Interviewer: The target is a DUF2750 domain-containing protein from Oceanospirillaceae.

Its sequence is: MRFTPYDEEYAAVPELRGAELLDYFLLRAFETEEVWSLREGKDWMIRDASEHRVMSLWPYKRYASDAALDIWQSGRPDAVALEYFLEDIIPELIADNILFDVMPRNGETGFLISPQKLASIFEGMMDAGEYRLDG

The starting nanobody, numbered sequentially like the target, is: DVQLVESGGGLVQPGGSLRLSCAASESISSINLLAWYRQGPGEQRELVAVIFSKGGTFYADSVKGRFTISRDNAKNMVYLLMSNLRPEDTAVYYCNRVYRGPWGQGTQVTVSS

Computed backbone of the complex, before any changes:
Amino acid sequence: MRFTPYDEEYAAVPELRGAELLDYFLLRAFETEEVWSLREGKDWMIRDASEHRVMSLWPYKRYASDAALDIWQSGRPDAVALEYFLEDIIPELIADNILFDVMPRNGETGFLISPQKLASIFEGMMDAGEYRLDG
Amino acid sequence: DVQLVESGGGLVQPGGSLRLSCAASESISSINLLAWYRQGPGEQRELVAVIFSKGGTFYADSVKGRFTISRDNAKNMVYLLMSNLRPEDTAVYYCNRVYRGPWGQGTQVTVSS
């Protein structure tokens, strides 16, 4: 199980756009079974982005660390297990009307997606047999 | 729904070349990400190469510079051109799309020393 991007992979990520960012996140998050974001103290970093409140998501620590060193210096990279993300974090964010910003990089917004839609995608993947959560 | 059928494997000597093919049962023009994986004897399946709909690619370090992934949307085909093959490239190779199952039967590549 790989927990860091390959060098060529890392170099190619800035070229990804739109739904490619989501697809890349899904590819690697299912492989690692963890999701990275930033904390402020004990809470997840939630940012204002125009008319939305957003939480950033990455499949690897390296991307979260890059973002913290670049423009979100108050943030500390931290991970949760994919199972916990799907079962506990997503439902809380639905209640708080927060969007995900998937794979922001080089100071640019990633792919914005609602927790409801992201959960629906994960559910569809589990039904297709690509991934199962052990309960 | 989408079936992906791998072909083109075989027995090859070290230093040789093969082109693997992946035929899709439906149009691939709307599929953002297609990938080749491989599974060697007693090993976990590992990612080998990725191609995005807009042409971006990346490779596992172990195959960088030797393997090339490509796609032909008009023919609904994905290819893996393998060159300078080594015994450690011996595996069953699979083609798949991200977050869609199931896996096909794969195509066996054997590099004999």

Designer: All structures and binding effects here are predictions from modelled interfaces, not measurements.

Interviewer: What does L33M do in the binder's CDR1?

Designer: It underperforms in silico, so the starting design remains the reference, our best so far. L33 rests against target D23, while methionine yields no reliable pose, leaving no contacts to explain the loss.

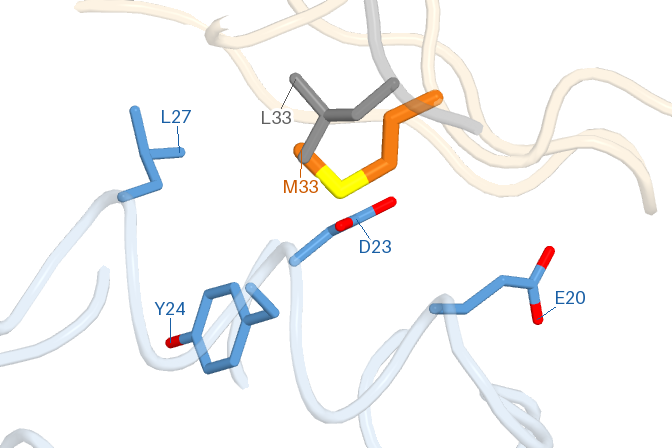
L33M, with the old side chain gray, the new one orange, and target E20, D23, Y24 and L27 blue. Throughout, dashed lines are the polar contacts of just the one model drawn; the discussion ignores those that don't recur across predictions.

Interviewer: And G101S, in CDR3?

Designer: Predicted affinity increases greatly, making this the reference. Glycine only grazes target A128, whereas serine sits against it. The pose shifts too: binder N32 meets target E20, binder S53 hydrogen-bonds to that glutamate, and binder F58 reaches target R28. Much of the benefit may come from this repositioning.

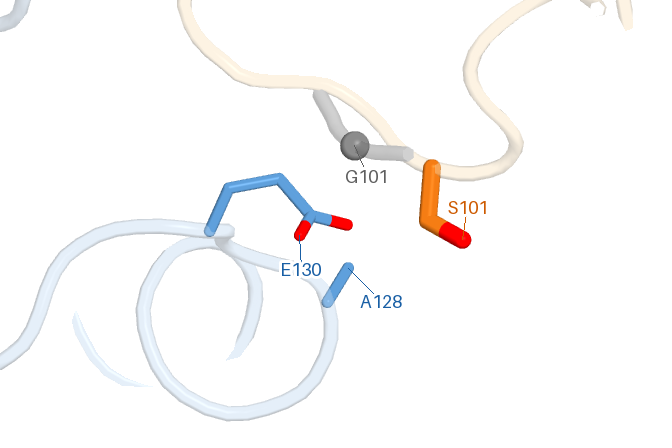
G101S beside target A128 and E130.

Interviewer: How does F52K fare in CDR2?

Designer: It comes out far behind in the prediction. The phenylalanine lies against target L16, E20 and Y24, and the lysine variant cannot be placed with confidence. Despite the nearby acid, this patch probably suits a broad nonpolar ring better than a flexible cation.

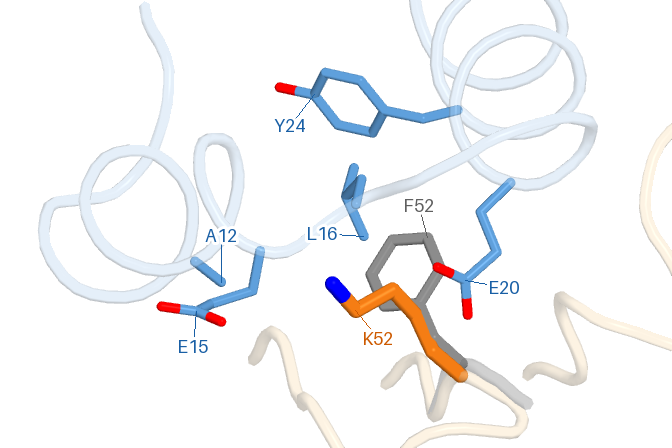
F52K overlaid on the earlier pose, with target L16, E20 and Y24.

Interviewer: What about K54S in the same loop?

Designer: It strongly outperforms the reference in silico and is carried forward. Lysine has only a backbone hydrogen bond with target E20. Serine keeps that and adds a side-chain bond, suggesting that a short hydroxyl is better placed for this carboxylate than a long, charged chain.

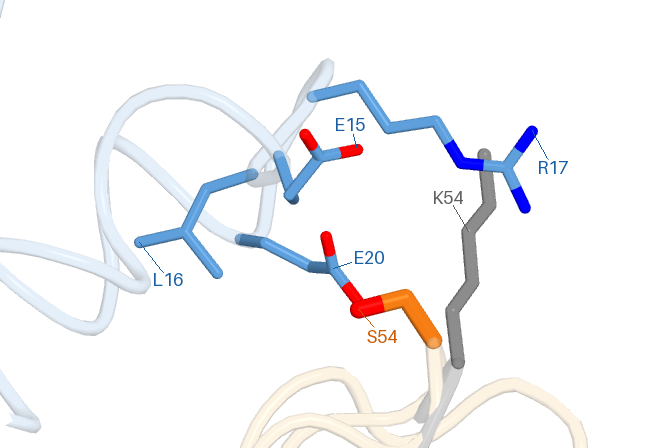
K54S near target E15, L16, R17 and E20.

Interviewer: The next step is L33V. What happens?

Designer: Predicted affinity decreases sharply. In the reference, leucine touches target D23 and L27, but valine reaches only D23. The pose moves, costing binder S53 its backbone bond with target E20, and binder Y99 its hydrogen bond and packing with target E31. Since methionine also loses, leucine's particular length and branching seem to matter.

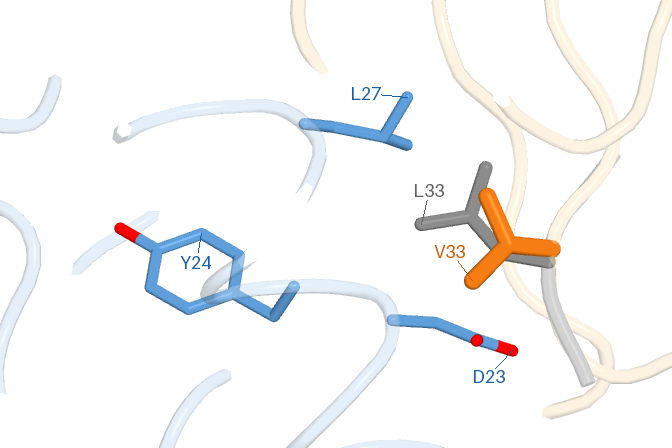
L33V with target D23, Y24 and L27.

Interviewer: What comes of V98N in CDR3?

Designer: It is less likely to bind, by the model. Valine nestles against D23, L26 and L27 on a target helix. Asparagine hydrogen-bonds to the backbone of D23 and L27 and contacts L27 and M125, while binder N32 gains a bond to target D23. These additions may not repay the cost of stripping water from an amide.

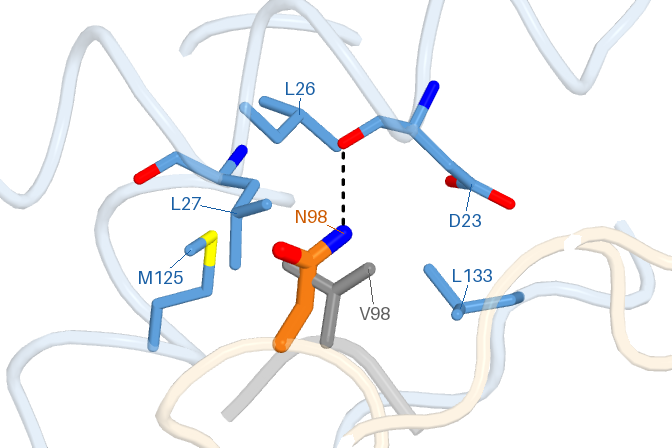
V98N among target D23, L26, L27 and M125.

Interviewer: And V98R?

Designer: That substitution underperforms badly in silico, so valine stays for this step. Arginine forms a salt bridge with target D23 and touches L26 and M125, and the bond from binder N32 to D23 appears again. However, binder Y99 loses its contact with target L27 and its bond to E31, and binder F58 leaves target R28. The bulky side chain may disturb more than it adds.

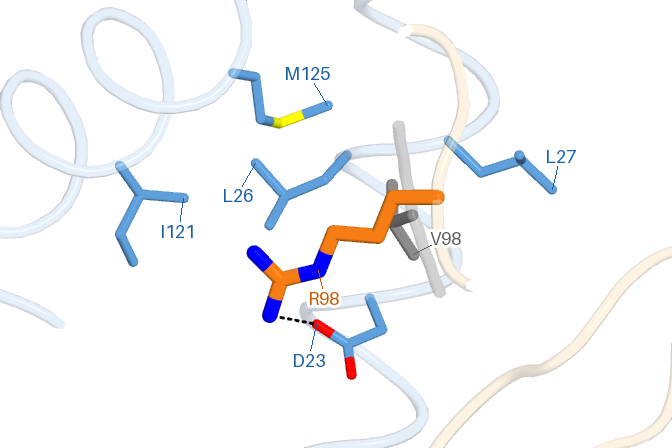
V98R with target D23, L26, L27, I121 and M125.

Interviewer: How about V98G?

Designer: It comes out ahead in the prediction and becomes the reference. Glycine gives up valine's packing and merely brushes target L27 and M125. In the shifted pose, binder R100 forms a salt bridge with target D23 and leans on L26, and binder N32 bonds to D23, although binder F58 loses target R28. Removing the side chain plausibly gives its neighbor room to engage the helix.

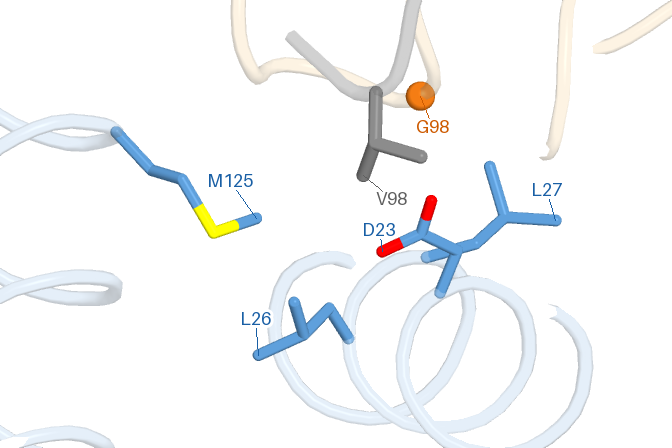
V98G beside target D23, L26, L27 and M125.

Interviewer: Back in CDR1, what does N32D do?

Designer: The design becomes much less likely to bind, by the model. Asparagine contacts target A19, E20 and D23, hydrogen-bonding to the last. Aspartate still touches A19 and E20, but replaces a hydrogen-bond donor with a negative charge near D23, which probably repels it. Binder S53 also loses its backbone bond with target E20, and binder R100 slips off target L26.

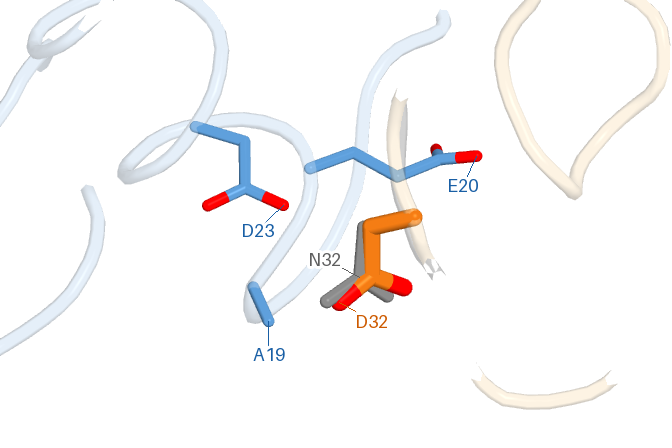
N32D with target A19, E20 and D23.

Interviewer: And N32W at that position?

Designer: Predicted affinity decreases steeply, and N32 is kept. No trustworthy pose emerges, so the cause is uncertain. Tryptophan may be too large for the spot where asparagine bonds to target D23.

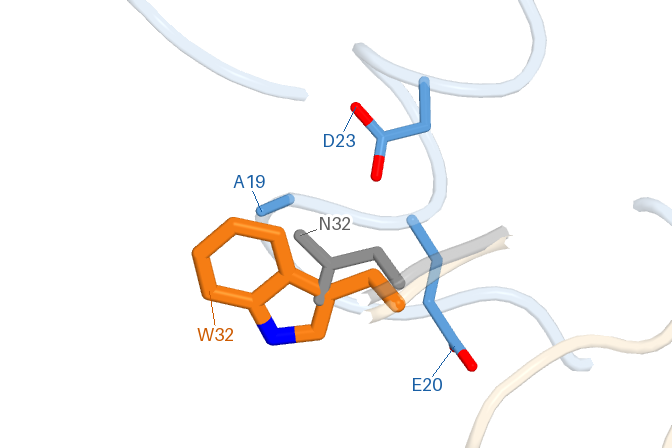
N32W beside target A19, E20 and D23.

Interviewer: What is the effect of F58Y in CDR2?

Designer: It falls far behind in the prediction. Phenylalanine fits against target Y6, E8, E9 and Y24. Tyrosine adds only a hydroxyl, yet the model finds no convincing arrangement for the complex. Perhaps the site has no room or partner for that polar tip.

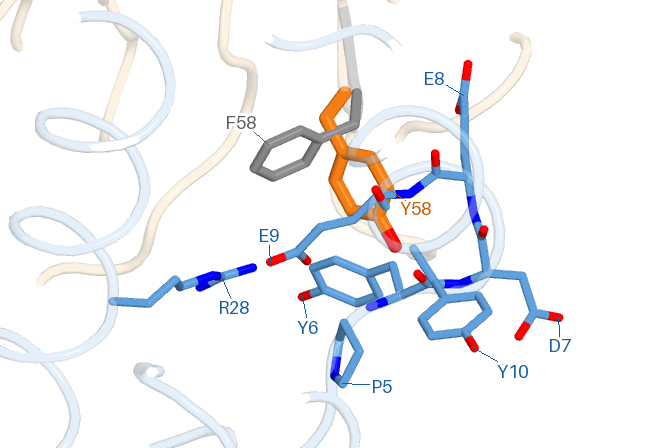
F58Y overlaid on the earlier pose, with target Y6, E8, E9 and R28.

Interviewer: Where does S53E land?

Designer: About level in the prediction, so the reference stands. Serine has both backbone and side-chain hydrogen bonds with target E20. Glutamate retains only the backbone bond and brings a like charge close to E20. The contacts do not explain why this is tolerated.

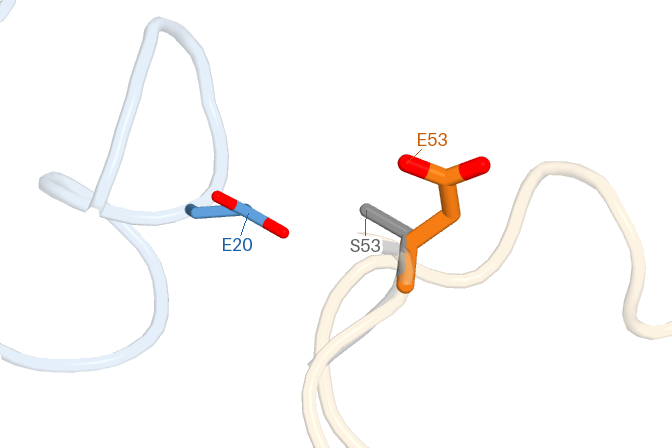
S53E next to target E20.

Interviewer: What happens with Y99R in CDR3?

Designer: It underperforms by a wide margin in silico. Tyrosine spans target L27, F30 and E31 and hydrogen-bonds to E31, while arginine keeps only F30. Contacts gained elsewhere, with target R28 and E8, do not compensate. A ring tipped with a hydroxyl seems to suit this nonpolar patch and its acidic edge.

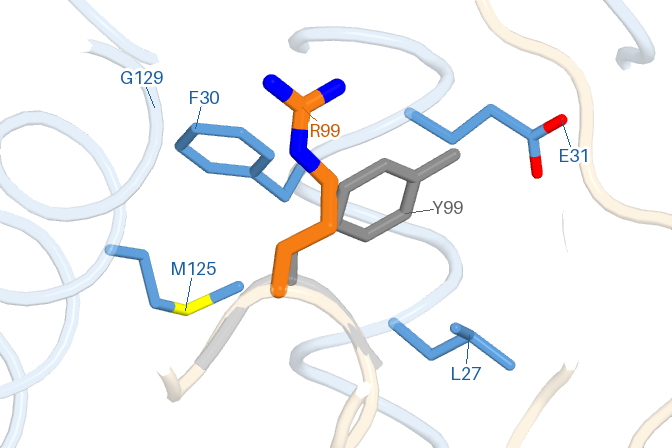
Y99R with target L27, F30 and E31.

Interviewer: And Y59F in CDR2?

Designer: Predicted affinity is essentially unchanged, and the reference keeps tyrosine. Either ring only skims target Y6 and E8, so the hydroxyl appears to contribute little.

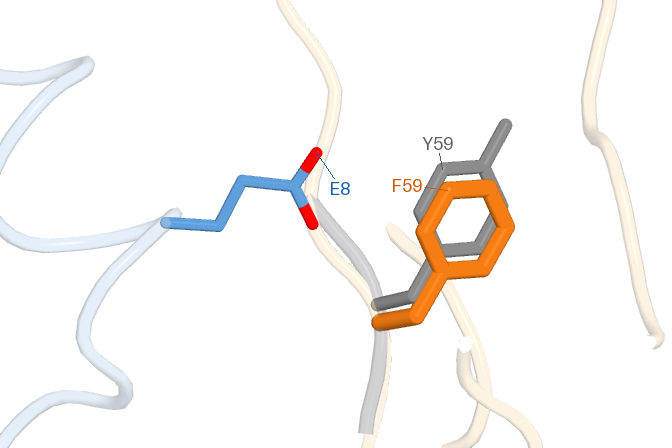
Y59F near target E8.

Interviewer: How does R100E do in CDR3?

Designer: By the model, it is far less likely to bind. Arginine pairs with target D23 and lies along L26 and M125, whereas glutamate hardly reaches M125 and A128. Binder Y99 picks up target D23 but loses F30 and its bond to E31, and binder L47 parts from target L27. Losing the salt bridge probably unsettles the surrounding interface.

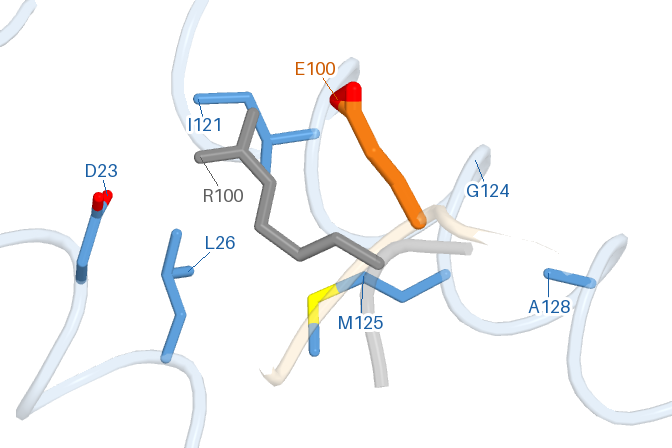
R100E among target D23, L26, M125 and A128.

Interviewer: What about F58N?

Designer: It comes out far behind in the prediction. The ring that meets target Y6, E8, E9 and Y24 is gone, and the variant has no dependable pose. Together with the tyrosine result, this suggests a need for a sizeable, fully nonpolar side chain.

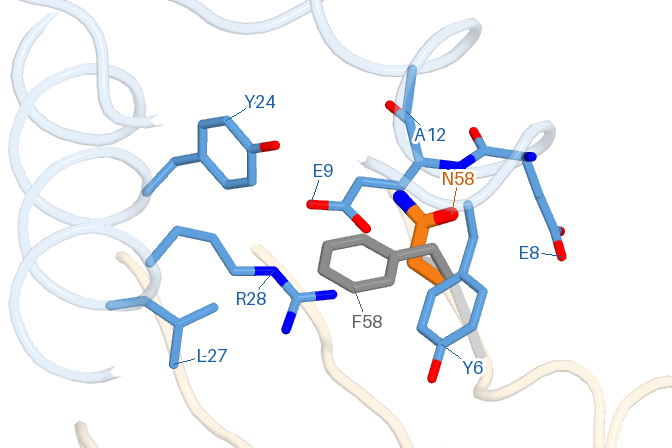
F58N overlaid on the earlier pose, with target Y6, E8, E9 and Y24.

Interviewer: Which design is best overall?

Designer: The one carrying G101S, K54S and V98G. It far outperforms the start in silico, and its interface is predicted with confidence.

Its sequence is: DVQLVESGGGLVQPGGSLRLSCAASESISSINLLAWYRQGPGEQRELVAVIFSSGGTFYADSVKGRFTISRDNAKNMVYLLMSNLRPEDTAVYYCNRGYRSPWGQGTQVTVSS

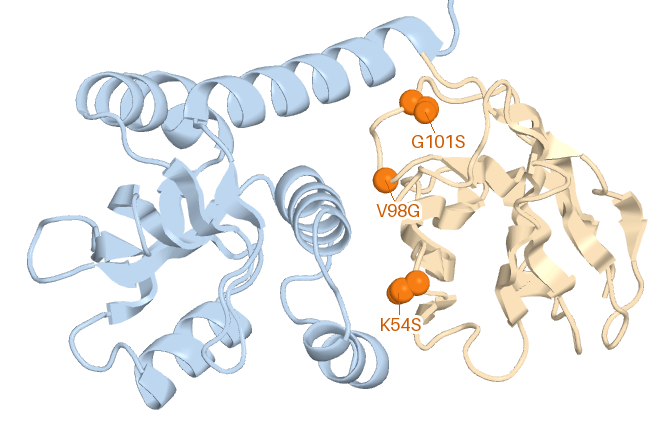
The final complex, with the target pale blue, the binder pale orange, and side chains that differ from the start as orange spheres.

Interviewer: So what does this target want from a binder?

Designer: The predictions favor well-placed partners for its acidic residues: binder S54 for target E20, binder N32 and R100 for target D23, and binder Y99 for target E31. They also favor closely fitting nonpolar side chains, with binder L33 against target L27, binder F52 against target L16 and Y24, and binder F58 against target Y6 and Y24. In CDR3, glycine at 98 and serine at 101 appear to help largely by bringing other residues into position. Binder positions 53 and 59 tolerate the substitutions tried.

The predictions argue against acids at binder positions 32 and 100, both near target D23, against extra bulk at 32 or 98, and against reshaping 33 or 58 even modestly. Positive charge alone is not enough for this acidic surface: trading the binder's rings at 52 and 99 for basic side chains sharply lowers predicted affinity.